How does a binder grip a patch where exposed hydrophobic side chains sit among charges of both signs? That is the problem posed by this site on an MqsR family toxin from a Bacillales type II toxin-antitoxin system. Covering the oily groups frees water, but burying a charge without a partner is costly.

The target sequence is: MQMTTAEFLRQAKNLISNRRTYFCKRTDYDTVQALFDLGIEDRATAWREIMQLKPSDQYKPPEPDRNGSDNLVWFFKKTINGESAYIKLTIDQNLCMCISFHPEGYTTN

The starting minibinder, 88 residues long, is: MSRAQRQRKLRRILRRMLQRLQQKHARQELSNEEEDLTFVVRVLELLAQNFAQLYNSPGGTEDDAANAAAAQRLAQAVKRQRARHRQQ

Backbone model:
Amino acid sequence: MQMTTAEFLRQAKNLISNRRTYFCKRTDYDTVQALFDLGIEDRATAWREIMQLKPSDQYKPPEPDRNGSDNLVWFFKKTINGESAYIKLTIDQNLCMCISFHPEGYTTN
Amino acid sequence: MSRAQRQRKLRRILRRMLQRLQQKHARQELSNEEEDLTFVVRVLELLAQNFAQLYNSPGGTEDDAANAAAAQRLAQAVKRQRARHRQQ
């Protein structure tokens, strides 16, 4: 049975509140520059933006993770400081992972 | 984004970074995570670069130059802190 977006966000936010998080370092774009372009100065602030996500921020159905895991990747879009940002999240072994966090228009894999 | 909007955004990022660094200093807590300090240095360098660009463009102000210099001084201070942690 597939969990709903609201259930996913509830679980993800619980993990974030308990500091069970991992902010992925990307090779296809500059993570620091991406956050800076969104007016975000550190990863803690990025997680606070994630804590504000609503189910209505989801822009497409979740998809299987490309890493061969059984985890689903969840896709959100949110306006932050006047810029549209794309955010990808997954939960793996009770760890909330931010797979990507960048402005719209970034070239990514 | 207008010049005014960009200046406001950069000033807000700088203020929040200063608040973060002041809070860590007041608690006598310095992050031992080299990656966290490297992130801080990169943001301060980006601030310095962006304020310098504004200062050197039409409508640039002495406040832009002061903010660029402040961000650069903070970046160097954090780099010295990062070097100390590498020795531990």

However believable they look, all structures and binding effects here are computed, not measured. Each mutant is compared with the working design, the best so far, and its edits carry forward only if it ranks better.

What do K9R, R42Q and A48V do together? Binder Lys9 hydrogen-bonds to the backbone of target Asp37, binder Arg42 pairs with target Asp30 and rests on Val32, and binder Ala48 has no steady contact. The mutant ranks about the same. Arg9 adds contacts with target Gly39, Asn81 and Glu83, while Gln42 gives up the salt bridge. These changes may cancel, or each may matter little.

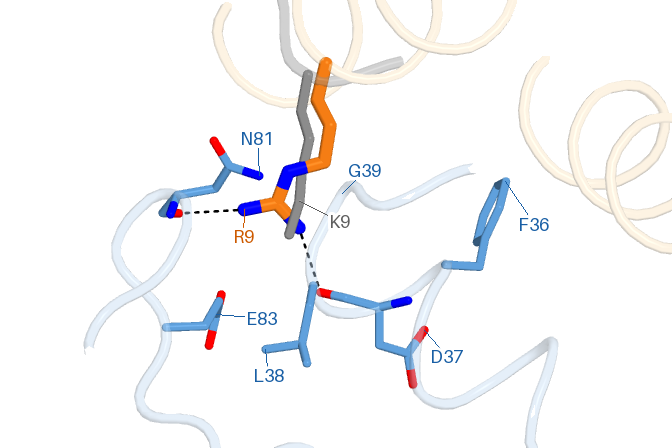
K9R near target Asp37, Asn81 and Glu83, with the old side chain gray, the new one orange and target residues blue. Each close-up shows one of several predicted models, with close polar atoms joined by dashes; the description keeps to bonds found in a majority of the models.

Does M1Y make a difference, where binder Met1 only grazes target Glu83? Predicted binding holds level. Tyr1 hydrogen-bonds to target Glu83 and the Asn81 backbone, but bonds from a presumably mobile chain end may be worth little.

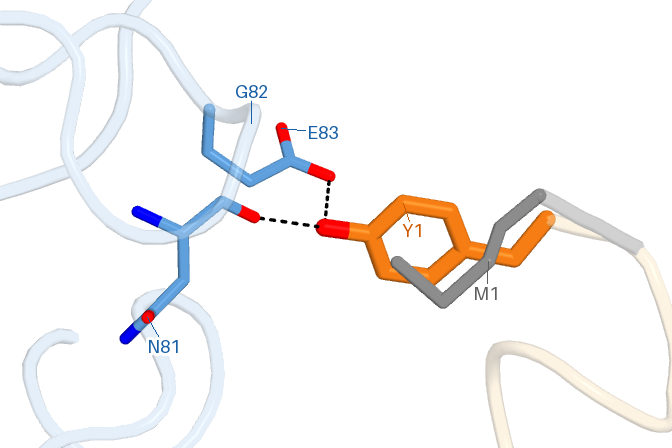
M1Y beside target Asn81, Gly82 and Glu83.

How about E35R, R42V and N50Y? Binder Glu35 and Arg42 form salt bridges with target Arg43 and Asp30 respectively, and binder Asn50 brushes target Phe36. This mutant is predicted to bind far worse, and it cannot be placed reliably. Removing both bridges and pointing a positive charge toward target Arg43 is a plausible cause.

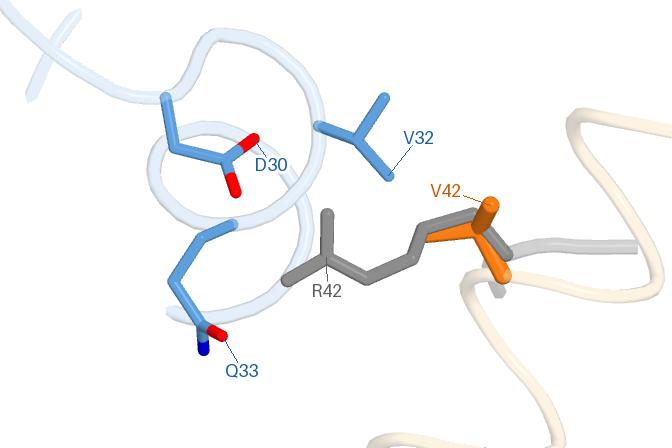
R42V laid onto the earlier pose, near target Asp30, Val32 and Gln33.

What happens with K9N, E33W and E35Y? In the binder, Lys9 reaches the target's Asp37 backbone, Glu33 has no lasting partner, and Glu35 pairs with target Arg43. The modelled interaction gets much weaker, leaving no trustworthy pose. Trading two acids for bulky rings may suit the area around that arginine poorly.

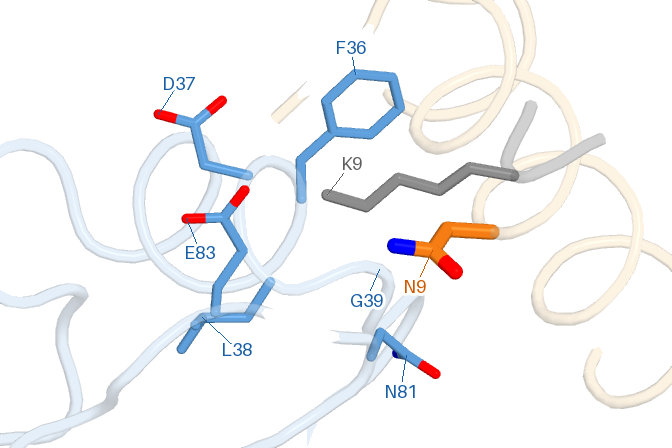
K9N overlaid on the earlier pose, near target Asp37, Gly39 and Asn81.

Can V41I matter, when binder Val41 makes no steady contact with the target? The mutant ranks better and becomes the working design. Ile41 also stays off the target, and binder Glu35 keeps its salt bridge to target Arg43 but stops packing against it. The contacts don't explain the gain, though the extra carbon might improve packing within the binder.

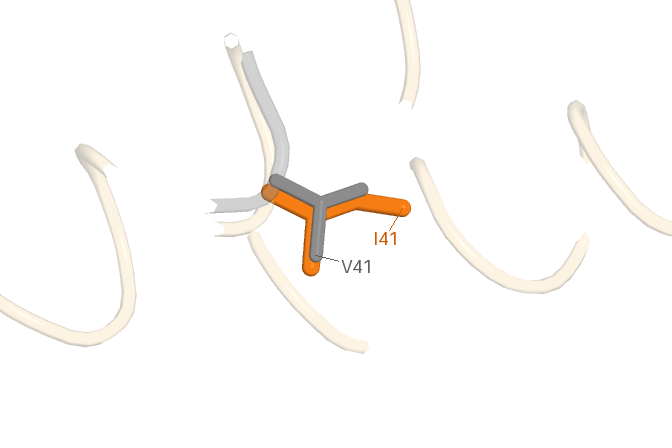
V41I, with no target residue near enough to draw.

What comes of F39M, R42K and V43R? Binder Phe39 lies across target Val32, Leu35, Asp42 and Arg43. Binder Arg42 pairs with target Asp30, and binder Val43 meets target Phe36 and Glu41. Predicted binding is far worse. Met39 covers less, Lys42 keeps the bridge, and the new Arg43 leaves target Phe36 and bonds to the Glu41 backbone as the pose shifts. A long, charged side chain probably fits badly in this hydrophobic spot.

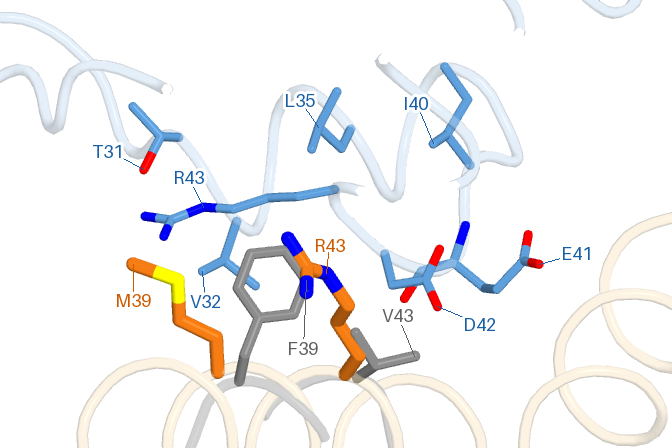
V43R and F39M among target Val32, Leu35, Glu41, Asp42 and Arg43.

How do R12Q, D36W and L47I fare? Binder Arg12 hydrogen-bonds to target Asn81, binder Asp36 pairs with target Arg43, and binder Leu47 leans on target Phe36. The mutant ranks far worse, with no dependable pose. The lost acid or the reshaped leucine could be responsible, but the edits cannot be separated.

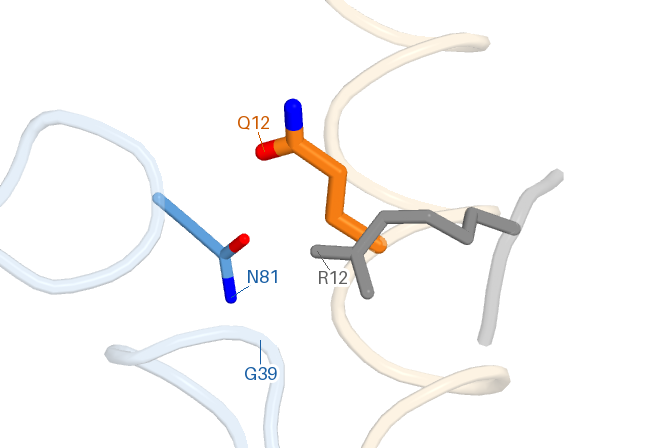
R12Q superimposed on the earlier pose, near target Gly39 and Asn81.

What about L10F, E35D and L46T? Both binder leucines touch target Phe36, Leu46 also meets target Gln33, and binder Glu35 pairs with target Arg43. The modelled interaction weakens sharply. Phe10 stays on the target's ring, Asp35 switches to target Lys25, and Thr46 loses Gln33. Small, polar threonine may be a poor cover for this surface, and it is less at home in a helix.

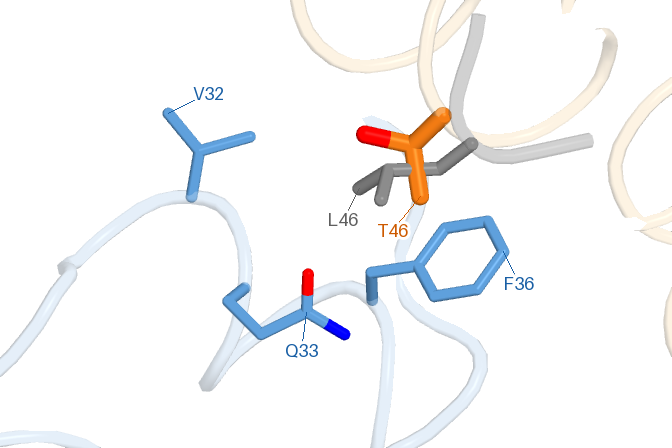
L46T facing target Val32, Gln33 and Phe36.

Do Q19R, E33D and S57A change anything, given that none of the old residues steadily touches the target? The mutant is predicted to bind far better, and all three edits join the working design. Asp33 forms a salt bridge with target Arg43, while Arg19 and Ala57 remain uninvolved. The binder's first helix also changes contacts: Leu14 and Met17 replace Leu10 and Ile13 on target Phe36, and Arg16 replaces Arg12 at target Asn81. Either development could help, and no single edit can claim the gain.

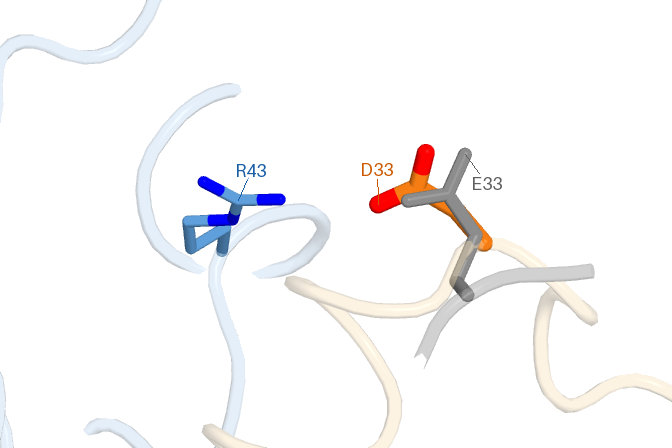
E33D beside target Arg43.

Where do M17F, D36G and F39H lead? Binder Met17 touches target Phe36, Gly39 and Glu41, binder Asp36 pairs with target Arg43, and binder Phe39 covers the patch around target Leu35. The result ranks far worse. Phe17 adds target Ile40, but Gly36 loses the bridge and His39 keeps only target Val32. Glycine may also loosen the binder's second helix.

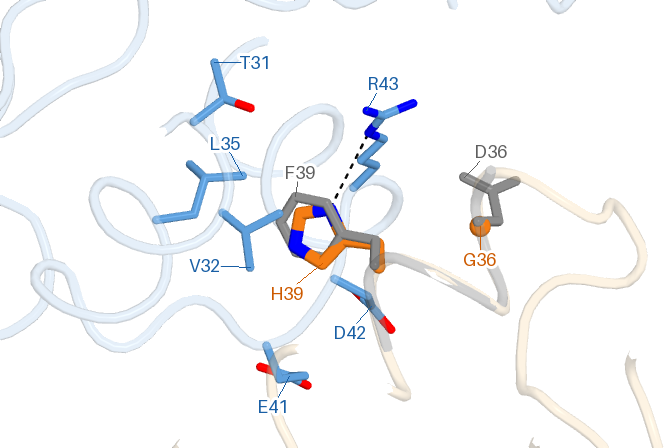
F39H and D36G near target Val32, Leu35, Asp42 and Arg43.

What is the effect of E35D, A68V and A83E? Binder Glu35 pairs with target Arg43, while both alanines sit in the third helix, out of contact. The ranking hardly moves. Asp35 turns to target Lys25, apparently an even trade of salt bridges, and the other two positions find no partner.

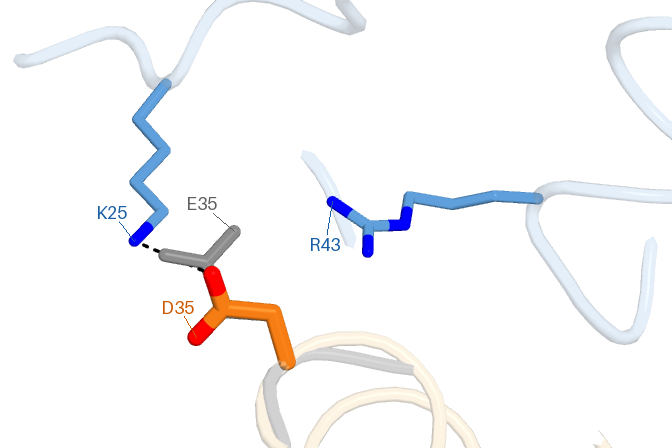
E35D with target Lys25 and Arg43.

What does R42M do on its own, replacing the binder arginine that pairs with target Asp30 and rests on Val32? Predicted binding is essentially unchanged. Met42 keeps the Val32 contact without the bridge, suggesting that this charge pair contributes little.

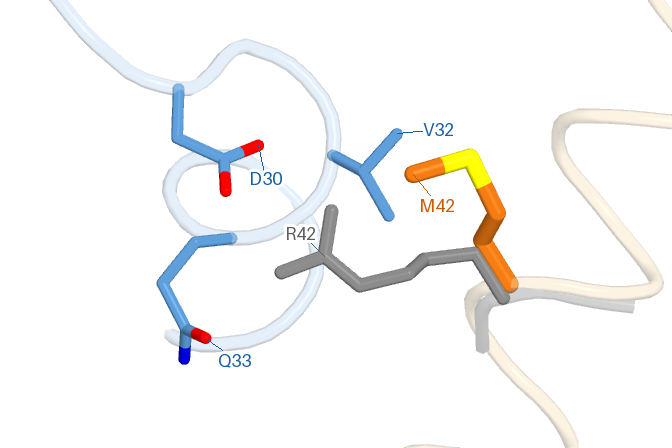
R42M next to target Asp30, Val32 and Gln33.

How does the binder take K9I, K24R and L46M? Its Lys9 now only skims the target around Gly82, and its Leu46 touches target Gln33 and Phe36. Its Lys24 bridges target Glu41 and Asp42 and hydrogen-bonds to Thr45. The mutant ranks worse. Ile9 meets target Asn81 and Met46 adds target Val32, but Arg24 has no steady partner and the pose shifts. Losing the Lys24 network may outweigh the new packing.

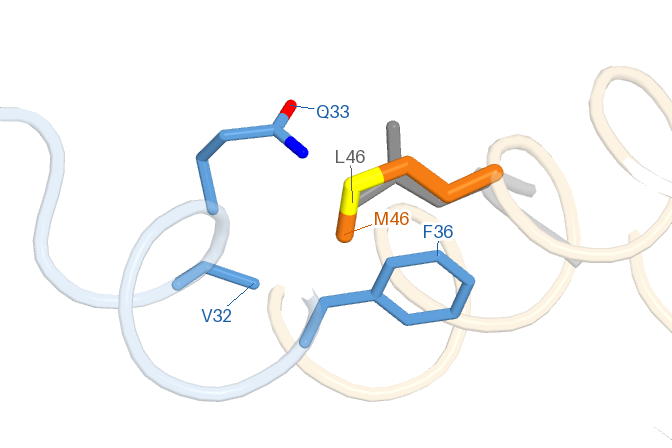
L46M against target Val32, Gln33 and Phe36.

What follows from L21R, where binder Leu21 lies against target Glu41? The modelled interaction becomes far weaker. Despite its complementary charge, Arg21 makes no lasting contact, and binder Leu14 and Met17 come off target Phe36. The leucine probably helps seat the first helix.

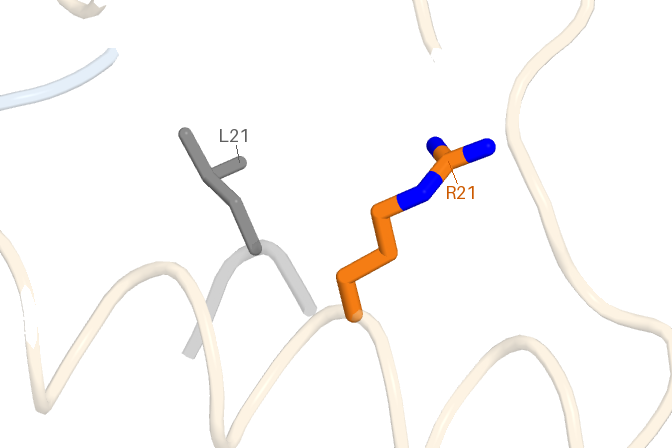
L21R with the old binder laid onto the new pose and no target residue close enough to draw.

And L10Q, Q28N and F39M? Binder Leu10 and Gln28 have no steady contacts here, while Phe39 spans target Val32, Leu35, Asp42 and Arg43. This mutant ranks level with the working design. Met39 keeps all but the arginine, so a flexible hydrophobic chain seems adequate. Binder Asp33 also loses its salt bridge, which cautions against crediting that bridge with the earlier gain.

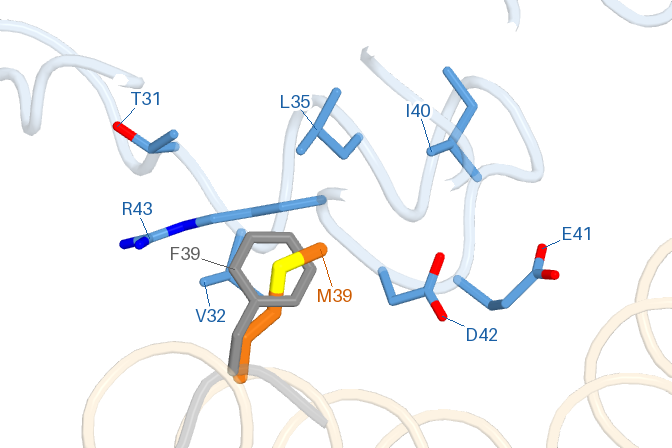
F39M among target Val32, Leu35, Asp42 and Arg43.

What do D36W, V43I and L47Y bring? Binder Asp36 pairs with target Arg43, and binder Val43 and Leu47 both touch target Phe36. The mutant is predicted to bind much worse, and its placement is uncertain. Removing the acid or crowding the target's ring could explain it.

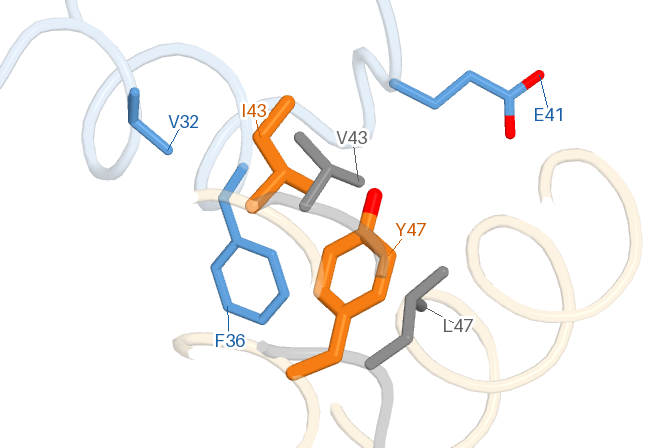
V43I and L47Y laid onto the earlier pose, near target Val32, Phe36 and Glu41.

How does F39V alone compare, given binder Phe39's reach across target Val32, Leu35, Asp42 and Arg43? The modelled interaction is about as strong as before. Val39 touches only target Val32 and Arg43, so modest hydrophobic cover appears to be enough.

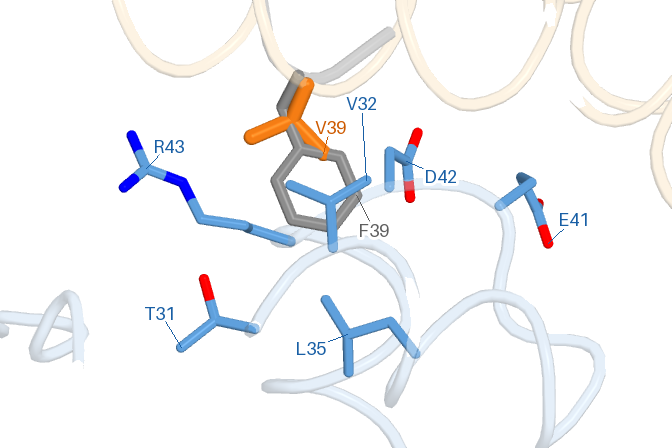
F39V near target Val32, Leu35 and Arg43.

What results from K24Y, V43L and L47F? Binder Lys24 bridges target Glu41 and Asp42, and binder Val43 and Leu47 sit against target Phe36. Predicted binding gets worse. Tyr24 hydrogen-bonds to target Glu41 and Arg48, while Leu43 and Phe47 stay on the ring. Neutral hydrogen bonds may not make up for the salt bridges, though the added bulk could also contribute.

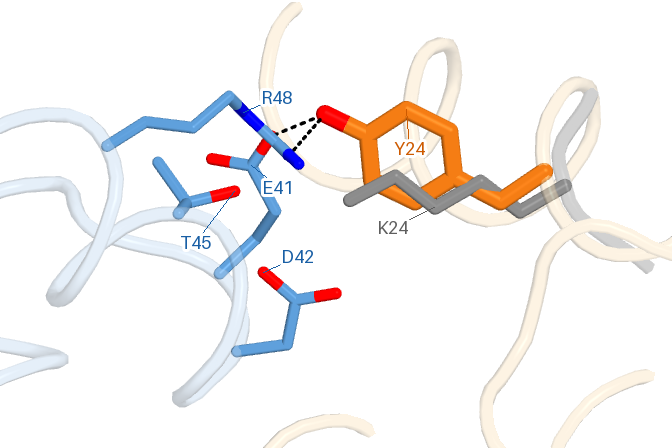
K24Y with target Glu41, Asp42, Thr45 and Arg48.

The best design overall carries Q19R, E33D, V41I and S57A, and it ranks far better than the start, with a confidently predicted interface.

Its sequence is: MSRAQRQRKLRRILRRMLRRLQQKHARQELSNDEEDLTFVIRVLELLAQNFAQLYNAPGGTEDDAANAAAAQRLAQAVKRQRARHRQQ

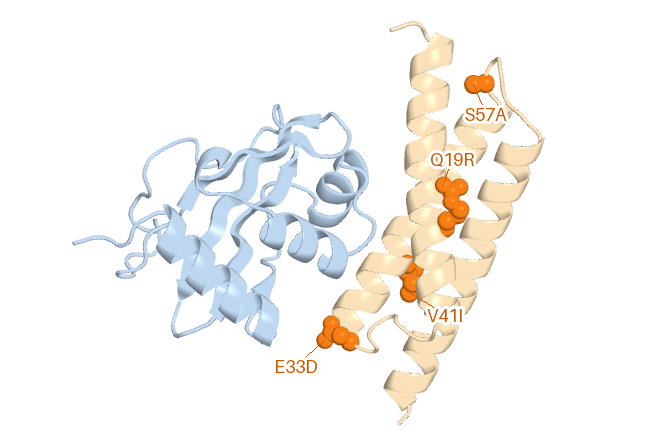
The final complex, with the target pale blue, the binder pale orange and side chains that differ from the start as orange spheres.

The predictions favor a binder that surrounds target Phe36 with nonaromatic hydrophobic side chains, here Leu14, Met17, Val43, Leu46 and Leu47, and keeps Leu21 against target Glu41. Around that core they favor complementary charges: binder Arg20 and Lys24 toward the target's Glu41 and Asp42 pair, and acids at binder positions 33, 35 and 36 near target Arg43. Binder position 39 accepts phenylalanine, methionine or valine, and position 42 needs no charge. Away from the interface, isoleucine is preferred to valine at binder position 41.

The clearest thing to avoid is arginine at binder position 21. Mutants that remove the acid at binder position 35 or 36, replace Lys24, or alter Val43, Leu46 or Leu47 also all rank worse, although each carries other edits that may share the blame.